Scientist: The target is Intraflagellar transport protein 88 homolog: MTPHYANPDTESFRYYPSNIDVIEWLGAYYIETQFCEKAIQFFERATLIQPTQVKWQLMVASCYRRSGNYQKALETYKDIHRKFPENVECLRFLVRLCTDMGLNEVQEYATKLKKVEKMKEIREQVNHFAFKKLFPSLLKPFCVIKHLF
The starting antibody Fv, numbered sequentially along each chain, is: VH: DVQLQESGPSLVKPSQTLSLTCSVTGDFVFENFWSWIRKFPGNRLEYMGYVGFLGSKHYNPSLKSRISITRDTSKNQYYLDLNSVTTEDTATYYCANTIKGYWGQGTLVTVSA VL: DIVLTQSPATLSVTPGNSVSLSCRASQSISNMLHWYQQKSHESPRLLIKFASESASGIPSRFSGSGSGTDFTLSINSVETEDFGMYFCQQLDPFLTTFGGGTKLEIK

Here is the predicted structure of the unmutated complex.
Amino acid sequence: MTPHYANPDTESFRYYPSNIDVIEWLGAYYIETQFCEKAIQFFERATLIQPTQVKWQLMVASCYRRSGNYQKALETYKDIHRKFPENVECLRFLVRLCTDMGLNEVQEYATKLKKVEKMKEIREQVNHFAFKKLFPSLLKPFCVIKHLF
Amino acid sequence: DVQLQESGPSLVKPSQTLSLTCSVTGDFVFENFWSWIRKFPGNRLEYMGYVGFLGSKHYNPSLKSRISITRDTSKNQYYLDLNSVTTEDTATYYCANTIKGYWGQGTLVTVSA
Amino acid sequence: DIVLTQSPATLSVTPGNSVSLSCRASQSISNMLHWYQQKSHESPRLLIKFASESASGIPSRFSGSGSGTDFTLSINSVETEDFGMYFCQQLDPFLTTFGGGTKLEIK
Repeated sequence: MTPHYANPDTESFRYYPSNIDVIEWLGAYYIETQFCEKAIQFFERATLIQPTQVKWQLMVASCYRRSGNYQKALETYKDIHRKFPENVECLRFLVRLCTDMGLNEVQEYATKLKKVEKMKEIREQVNHFAFKKLFPSLLKPFCVIKHLF
Repeated sequence: DVQLQESGPSLVKPSQTLSLTCSVTGDFVFENFWSWIRKFPGNRLEYMGYVGFLGSKHYNPSLKSRISITRDTSKNQYYLDLNSVTTEDTATYYCANTIKGYWGQGTLVTVSA
Repeated sequence: DIVLTQSPATLSVTPGNSVSLSCRASQSISNMLHWYQQKSHESPRLLIKFASESASGIPSRFSGSGSGTDFTLSINSVETEDFGMYFCQQLDPFLTTFGGGTKLEIK
């Protein structure tokens, strides 16, 4: 069965907002049509549905950044970092935004980013070693390794 | 300026896996929908599937058992794997963002013994 | 699947004249349709987004209209650089489909 086709016209729209994949698509549509305030509303609603999915909050910050509201974007990324201090994408955007705005805080975020990236690299090395030990026969097919890690 | 660039082999033998990379500059793989599309000889276009910004994946049912689309947001790249290819998979392969309408230059992949 | 039917398959035109290309969807897709031009050995070029919005840098002689199931790409005063393939794309969240194309050629 094909999924319901989303209609972005709000007066004709009858699709329920609880379908996360449709909300993801509608957010992208509203960004592309320059309705950033509407995109933010959809991503904020998605945050209420999935509060542990940090990507919805990162998309709100992205909307502010893409619309040129750099101060609000910065505030939003800082709030996300406070809630999710090991999120690499948030730190990367904080470093980039602080660099572009000439803020001294870039040094702090760059240091945190390096630490988080190093810890994730170490964690991946440990997981790869454990995978080799547990699934040695699966390492011969190149595609299976790609899908597991 | 958003630029998408396909890379990978131009010749693949039947029964092997076709693997392609799309490198994206000027936009973020993390924040968008990213698709693979192919154009067959005779100019027919086929949408192969996408990966969304949450990591969600949706594939053309005709390819579902053979296709995998993945991404690496740290490298700003996404990938196509198409298993068990035949000569009917000979086509020009494009990476694209079909919501924004951005397409790569395309890469011709020939499947031949 | 949403089927997009383009007509005519081939359209011969003398430069300076105007043409209209048709794309029909098998079910309503609101305004969720893009138009592309593709010349030989080039990537597709976005002309019209969301049925009627001109893409950046596209000459004003290109315009799009329609909603629901019937869509039209209009080219006013065709220029020699306009010859090539034109196709439509619908934006289903899960499975995008393409029209079969219209070849615009010199008469």

Colleague: However plausible, the structures and binding effects here are all predicted, not measured.

Scientist: What happens with heavy E31Q and G52S together?

Colleague: The variant ranks far lower, so the starting design remains the incumbent. Heavy Glu31, in CDR-H1, forms salt bridges with target Arg65 and Arg66, while heavy Gly52, in CDR-H2, just grazes target Glu24. The variant has no reliable pose, so its contacts cannot separate the replacements.

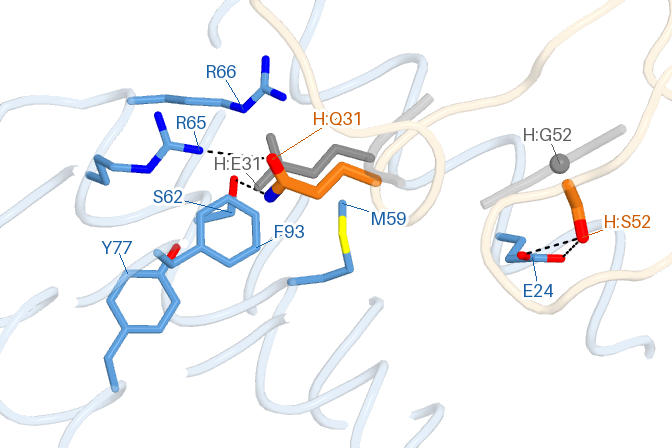
Heavy E31Q and G52S near target Glu24, Arg65 and Arg66, with old side chains gray, new ones orange and target residues blue. Each close-up shows one of several predicted models, with close polar atoms joined by dashes; the text goes by what most predictions agree on, which may be fewer bonds.

Scientist: And heavy L54A, in CDR-H2?

Colleague: It ranks better and becomes the incumbent. Like leucine, alanine touches target Glu24, Lys55 and Trp56 and has a backbone hydrogen bond to Glu24. It gives up target Gln53 but adds a backbone hydrogen bond to Lys55, and heavy Arg71 no longer sits near that lysine's like charge. A smaller side chain may let the loop settle more comfortably.

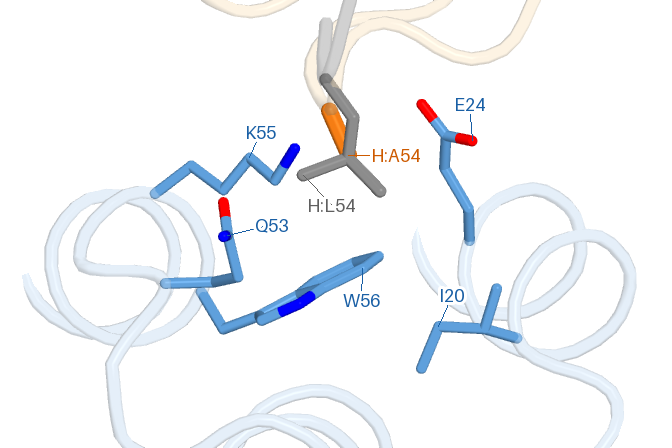
Heavy L54A with target Glu24, Gln53, Lys55 and Trp56.

Scientist: How about heavy F30D with light M32L?

Colleague: The modelled interaction gets stronger, and both carry forward. In CDR-H1, Phe30 lies against target Lys55, Leu58 and Glu89. Aspartate makes a salt bridge and a backbone hydrogen bond with Lys55, though it sits near the negative Glu89. In CDR-L1, leucine keeps methionine's contact with target Tyr29 but loses Pro8 and Trp25. The new charge pair is a plausible cause, but neither replacement appears alone.

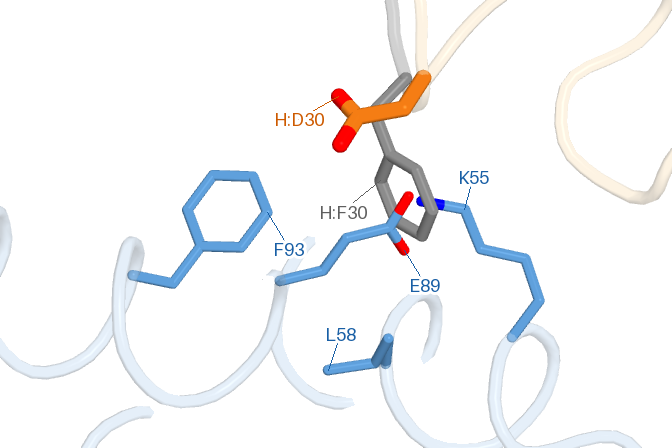
Heavy F30D with target Lys55, Leu58 and Glu89.

Scientist: What if those positions change again, with heavy D30Q and light L32E?

Colleague: That ranks far worse, and the incumbent stays. Heavy Gln30 touches target Glu89 but loses the bonds to Lys55. Light Glu32 leaves target Tyr29 for Pro3 and His4, hydrogen bonding to the histidine. Those contacts near the target's N-terminus apparently cannot make up for the losses.

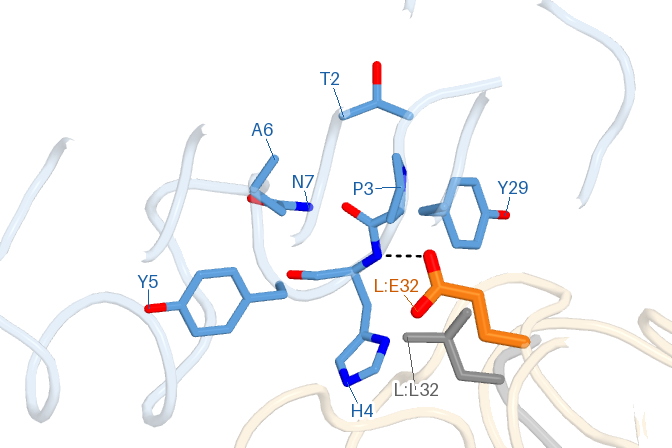
Light L32E with target Pro3, His4 and Tyr29.

Scientist: What does heavy H58I do?

Colleague: It makes the modelled interaction much weaker and is dropped. This CDR-H2 histidine hydrogen bonds to target Asp21. Isoleucine's side chain cannot, and it finds no lasting contact, while heavy Ser56 also loses touch with Asp21. That acid seems to need a polar partner.

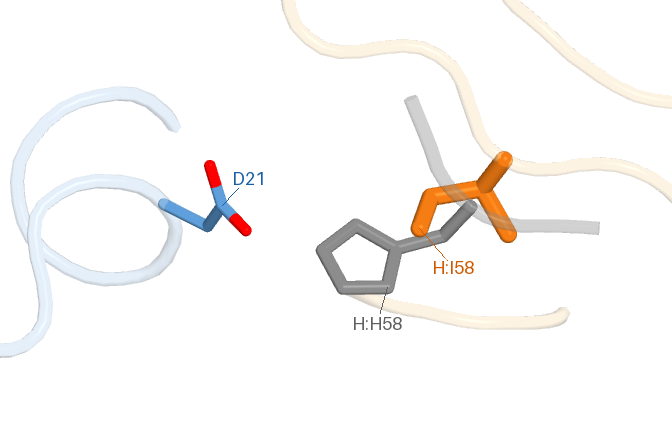
Heavy H58I with target Asp21.

Scientist: And heavy F53P with G55D, both in CDR-H2?

Colleague: The pair ranks far below the incumbent. Heavy Phe53 nestles among target Glu24, Phe43, Lys55, Trp56 and Met59, with a backbone hydrogen bond to Glu24, which heavy Gly55 only brushes. No dependable pose emerges for the variant. Proline lacks both the aromatic ring and the backbone NH, and aspartate could repel Glu24, so either might be responsible.

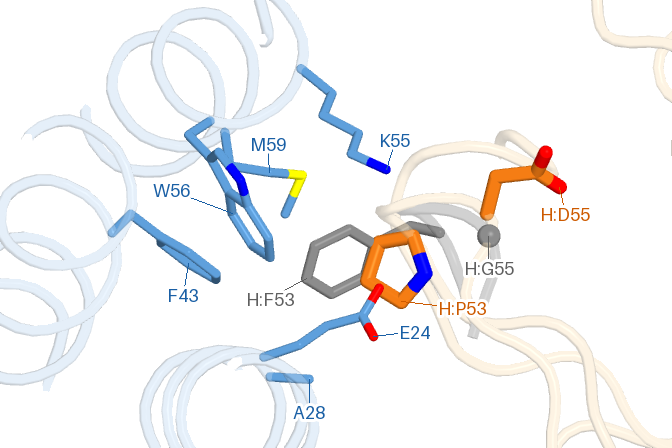
Heavy F53P and G55D with target Glu24, Phe43, Trp56 and Met59.

Scientist: How does heavy D30N fare alongside light F94Q?

Colleague: It ranks much worse, so neither is kept. Heavy Asn30 hydrogen bonds to target Glu89 but gives up Lys55. In CDR-L3, Phe94 rests on target Val22, whereas glutamine holds no steady contact. Both amides tried at heavy position 30 lose the salt bridge, which suggests the charge matters, though each comes with a second replacement.

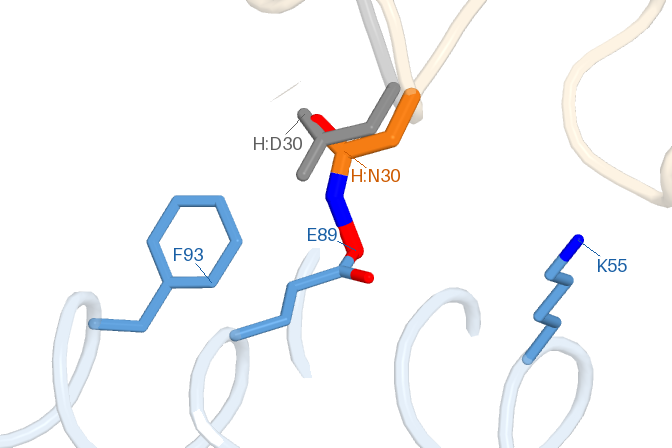
Heavy D30N with target Lys55 and Glu89.

Scientist: What about heavy E31Q by itself?

Colleague: Even alone it ranks far lower, leaving the incumbent in place. Glutamine still touches target Met59 and Phe93 and hydrogen bonds to Ser62. However, the salt bridges to Arg65 and Arg66 vanish, with only a backbone hydrogen bond to Arg66 in exchange. Since the side chains are so similar in shape, the negative charge is probably what counts.

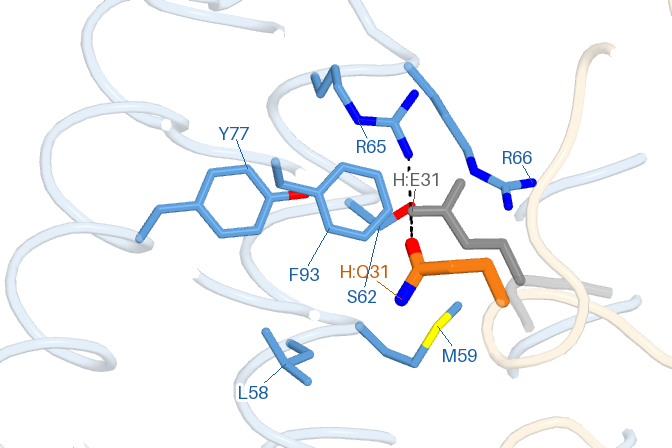
Heavy E31Q with target Ser62, Arg65 and Arg66.

Scientist: And heavy F33I with I99L?

Colleague: This variant ranks higher and takes over as the incumbent. In CDR-H1, Ile33 keeps phenylalanine's contacts with target Trp25 and Ala28 and releases Glu24. In CDR-H3, Leu99 keeps Trp25 and trades target Glu32 for Ala28 and Tyr29. Both now meet largely nonpolar parts of the helix instead of acids, which may explain their joint gain.

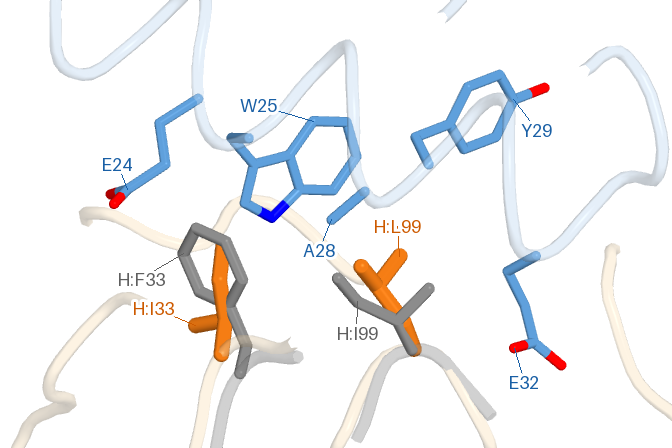
Heavy F33I and I99L with target Trp25, Ala28 and Tyr29.

Scientist: What comes of heavy F53Y?

Colleague: It ranks worse, so phenylalanine stays. Tyrosine retains the old contacts and adds target Ala28, but neighbouring heavy Ala54 loses its hold on target Glu24, backbone hydrogen bond included. The hydroxyl may be awkward in this mostly hydrophobic site and nudge the loop aside.

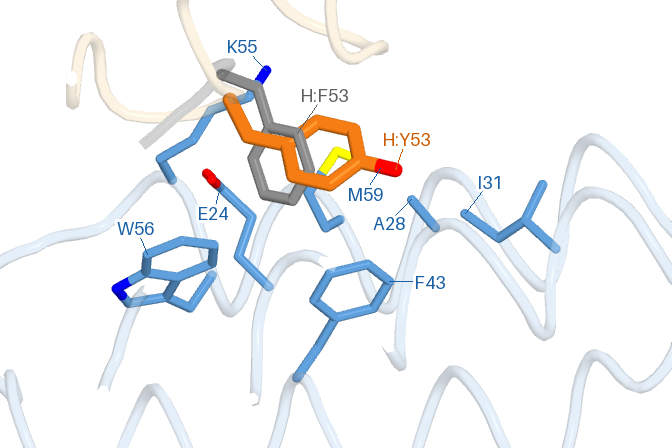
Heavy F53Y with target Glu24, Ala28, Phe43 and Trp56.

Scientist: And heavy A54F with G55R?

Colleague: The modelled interaction gets far weaker, and the pair is discarded. The pose shifts, with heavy Phe54 meeting target Lys55, Leu58 and Met59 instead of Glu24 and Trp56. Heavy Arg55 finds no stable partner, and heavy Asp30 swaps its salt bridge from target Lys55 to Arg96. The loop seems to have little room for this much bulk.

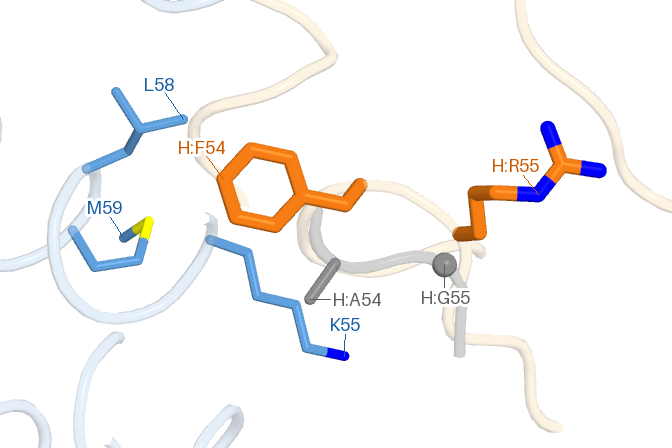
Heavy A54F and G55R with target Lys55, Leu58 and Met59, the old binder laid onto the new pose.

Scientist: How about heavy D27G with S56E?

Colleague: Against the incumbent, that ranks much lower. Glycine removes CDR-H1 Asp27's salt bridge to target Arg66. Heavy Ser56 hydrogen bonds to target Glu24, whereas glutamate brings a like charge close to Asp21 and Glu24, despite pairing with Lys55. The lost bridge and the repulsion could each contribute.

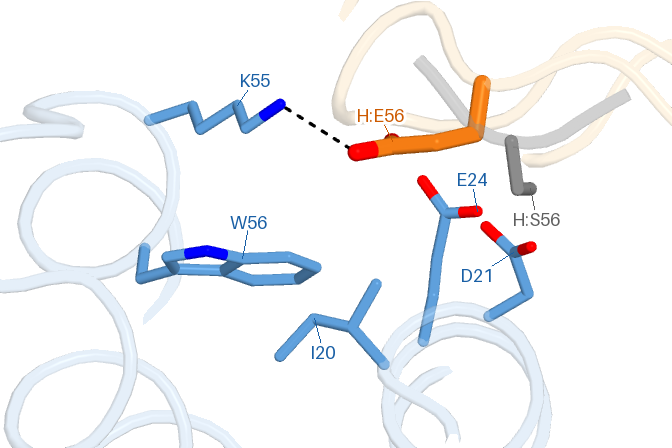
Heavy S56E with target Asp21, Glu24 and Lys55.

Scientist: What about heavy G52D with L99M?

Colleague: It ranks far worse and is set aside. The incumbent's Gly52 skims target Glu24, and its Leu99 lies against target Trp25, Ala28 and Tyr29. The variant's placement is too uncertain for contacts to explain the result. Both variants that replace Gly52 lack a reliable pose, hinting at tight space, but neither isolates it.

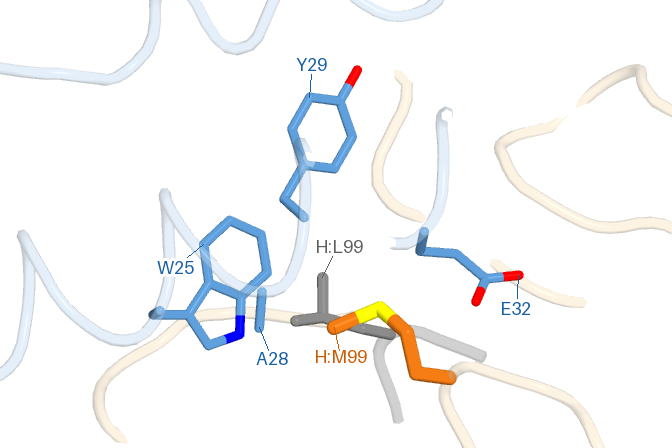
Heavy L99M with target Trp25, Ala28 and Tyr29.

Scientist: And heavy A54D with S56H?

Colleague: The modelled interaction gets weaker, so the incumbent holds. Heavy His56 hydrogen bonds to target Asp21 as well as Glu24, which looks useful. But heavy Asp54 loses alanine's backbone hydrogen bond to Glu24 and puts a negative charge beside it. That may outweigh anything the histidine offers.

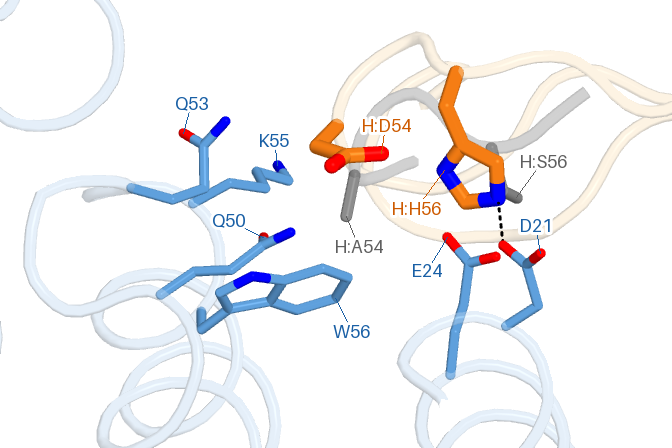
Heavy A54D and S56H with target Asp21, Glu24 and Lys55.

Scientist: How does heavy F53W with light S28A compare?

Colleague: It ranks far lower and is not kept. Tryptophan reaches target Ile31 but loses Lys55, Trp56 and the backbone hydrogen bond to Glu24. Heavy Asp30 also loses its bonds to Lys55. Light position 28, in CDR-L1, has no steady contact either way, so the oversized ring is the likelier cause.

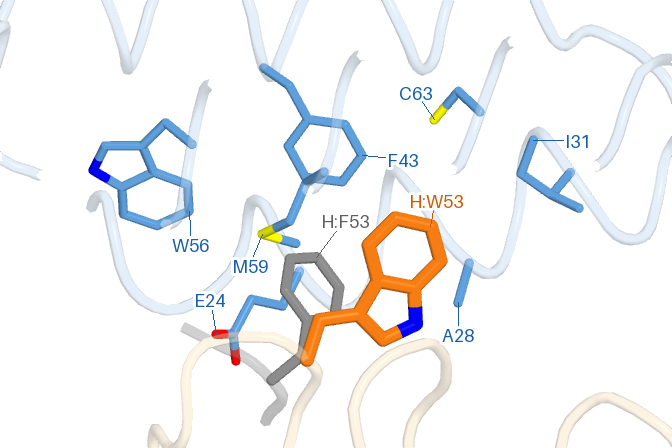
Heavy F53W with target Glu24, Ile31, Phe43 and Trp56.

Scientist: And heavy I33K with light N31V?

Colleague: That ranks much worse, and the incumbent is unchanged. Heavy Lys33 leaves target Trp25 and Ala28 and touches Glu24 without a salt bridge, while heavy Ala54 loses Glu24. In CDR-L1, valine gives up only asparagine's faint contact with target Tyr29. Trading hydrophobic packing for an unpaired charge probably does more of the damage.

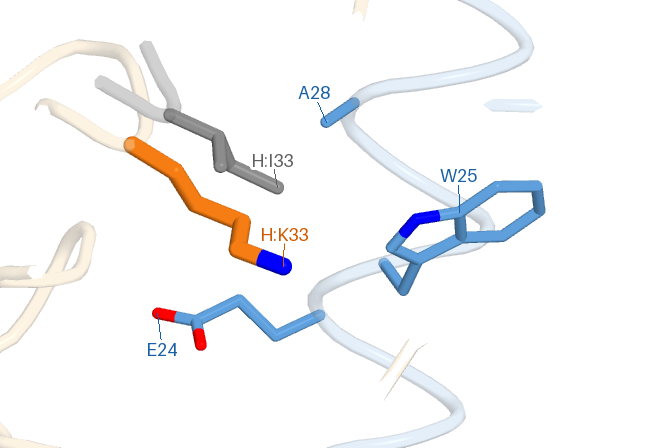
Heavy I33K with target Glu24, Trp25 and Ala28.

Scientist: Which design is best overall?

Colleague: The one carrying heavy F30D, F33I, L54A and I99L with light M32L. It ranks far above the start, and its predicted interface is confident. Its sequence is: VH: DVQLQESGPSLVKPSQTLSLTCSVTGDFVDENIWSWIRKFPGNRLEYMGYVGFAGSKHYNPSLKSRISITRDTSKNQYYLDLNSVTTEDTATYYCANTLKGYWGQGTLVTVSA VL: DIVLTQSPATLSVTPGNSVSLSCRASQSISNLLHWYQQKSHESPRLLIKFASESASGIPSRFSGSGSGTDFTLSINSVETEDFGMYFCQQLDPFLTTFGGGTKLEIK

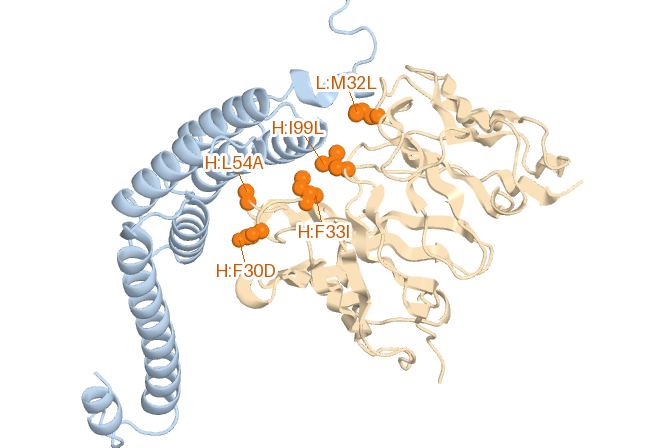
The final complex, with the target pale blue, the binder pale orange and side chains that differ from the start as orange spheres.

Scientist: So what does this target want from a binder?

Colleague: The predictions favor acids in CDR-H1 facing its basic residues, most clearly heavy Glu31 against target Arg65 and Arg66. Heavy Asp30 with target Lys55 and heavy Asp27 with Arg66 fit that pattern, though the evidence comes from paired replacements.

In CDR-H2, they favor phenylalanine at heavy 53 against target Phe43, Trp56 and Met59, a small alanine at 54, and probably glycines at 52 and 55. Heavy Ser56 and His58 supply hydrogen bonds to target Glu24 and Asp21.

They also favor aliphatic side chains at heavy 33 and 99 over target Trp25 and Ala28, with light Leu32 on target Tyr29 and light Phe94 on target Val22. They argue against neutralizing the CDR-H1 acids, adding acids near target Asp21 and Glu24, enlarging heavy 53 or 54, and making the hydrophobic contacts polar or charged.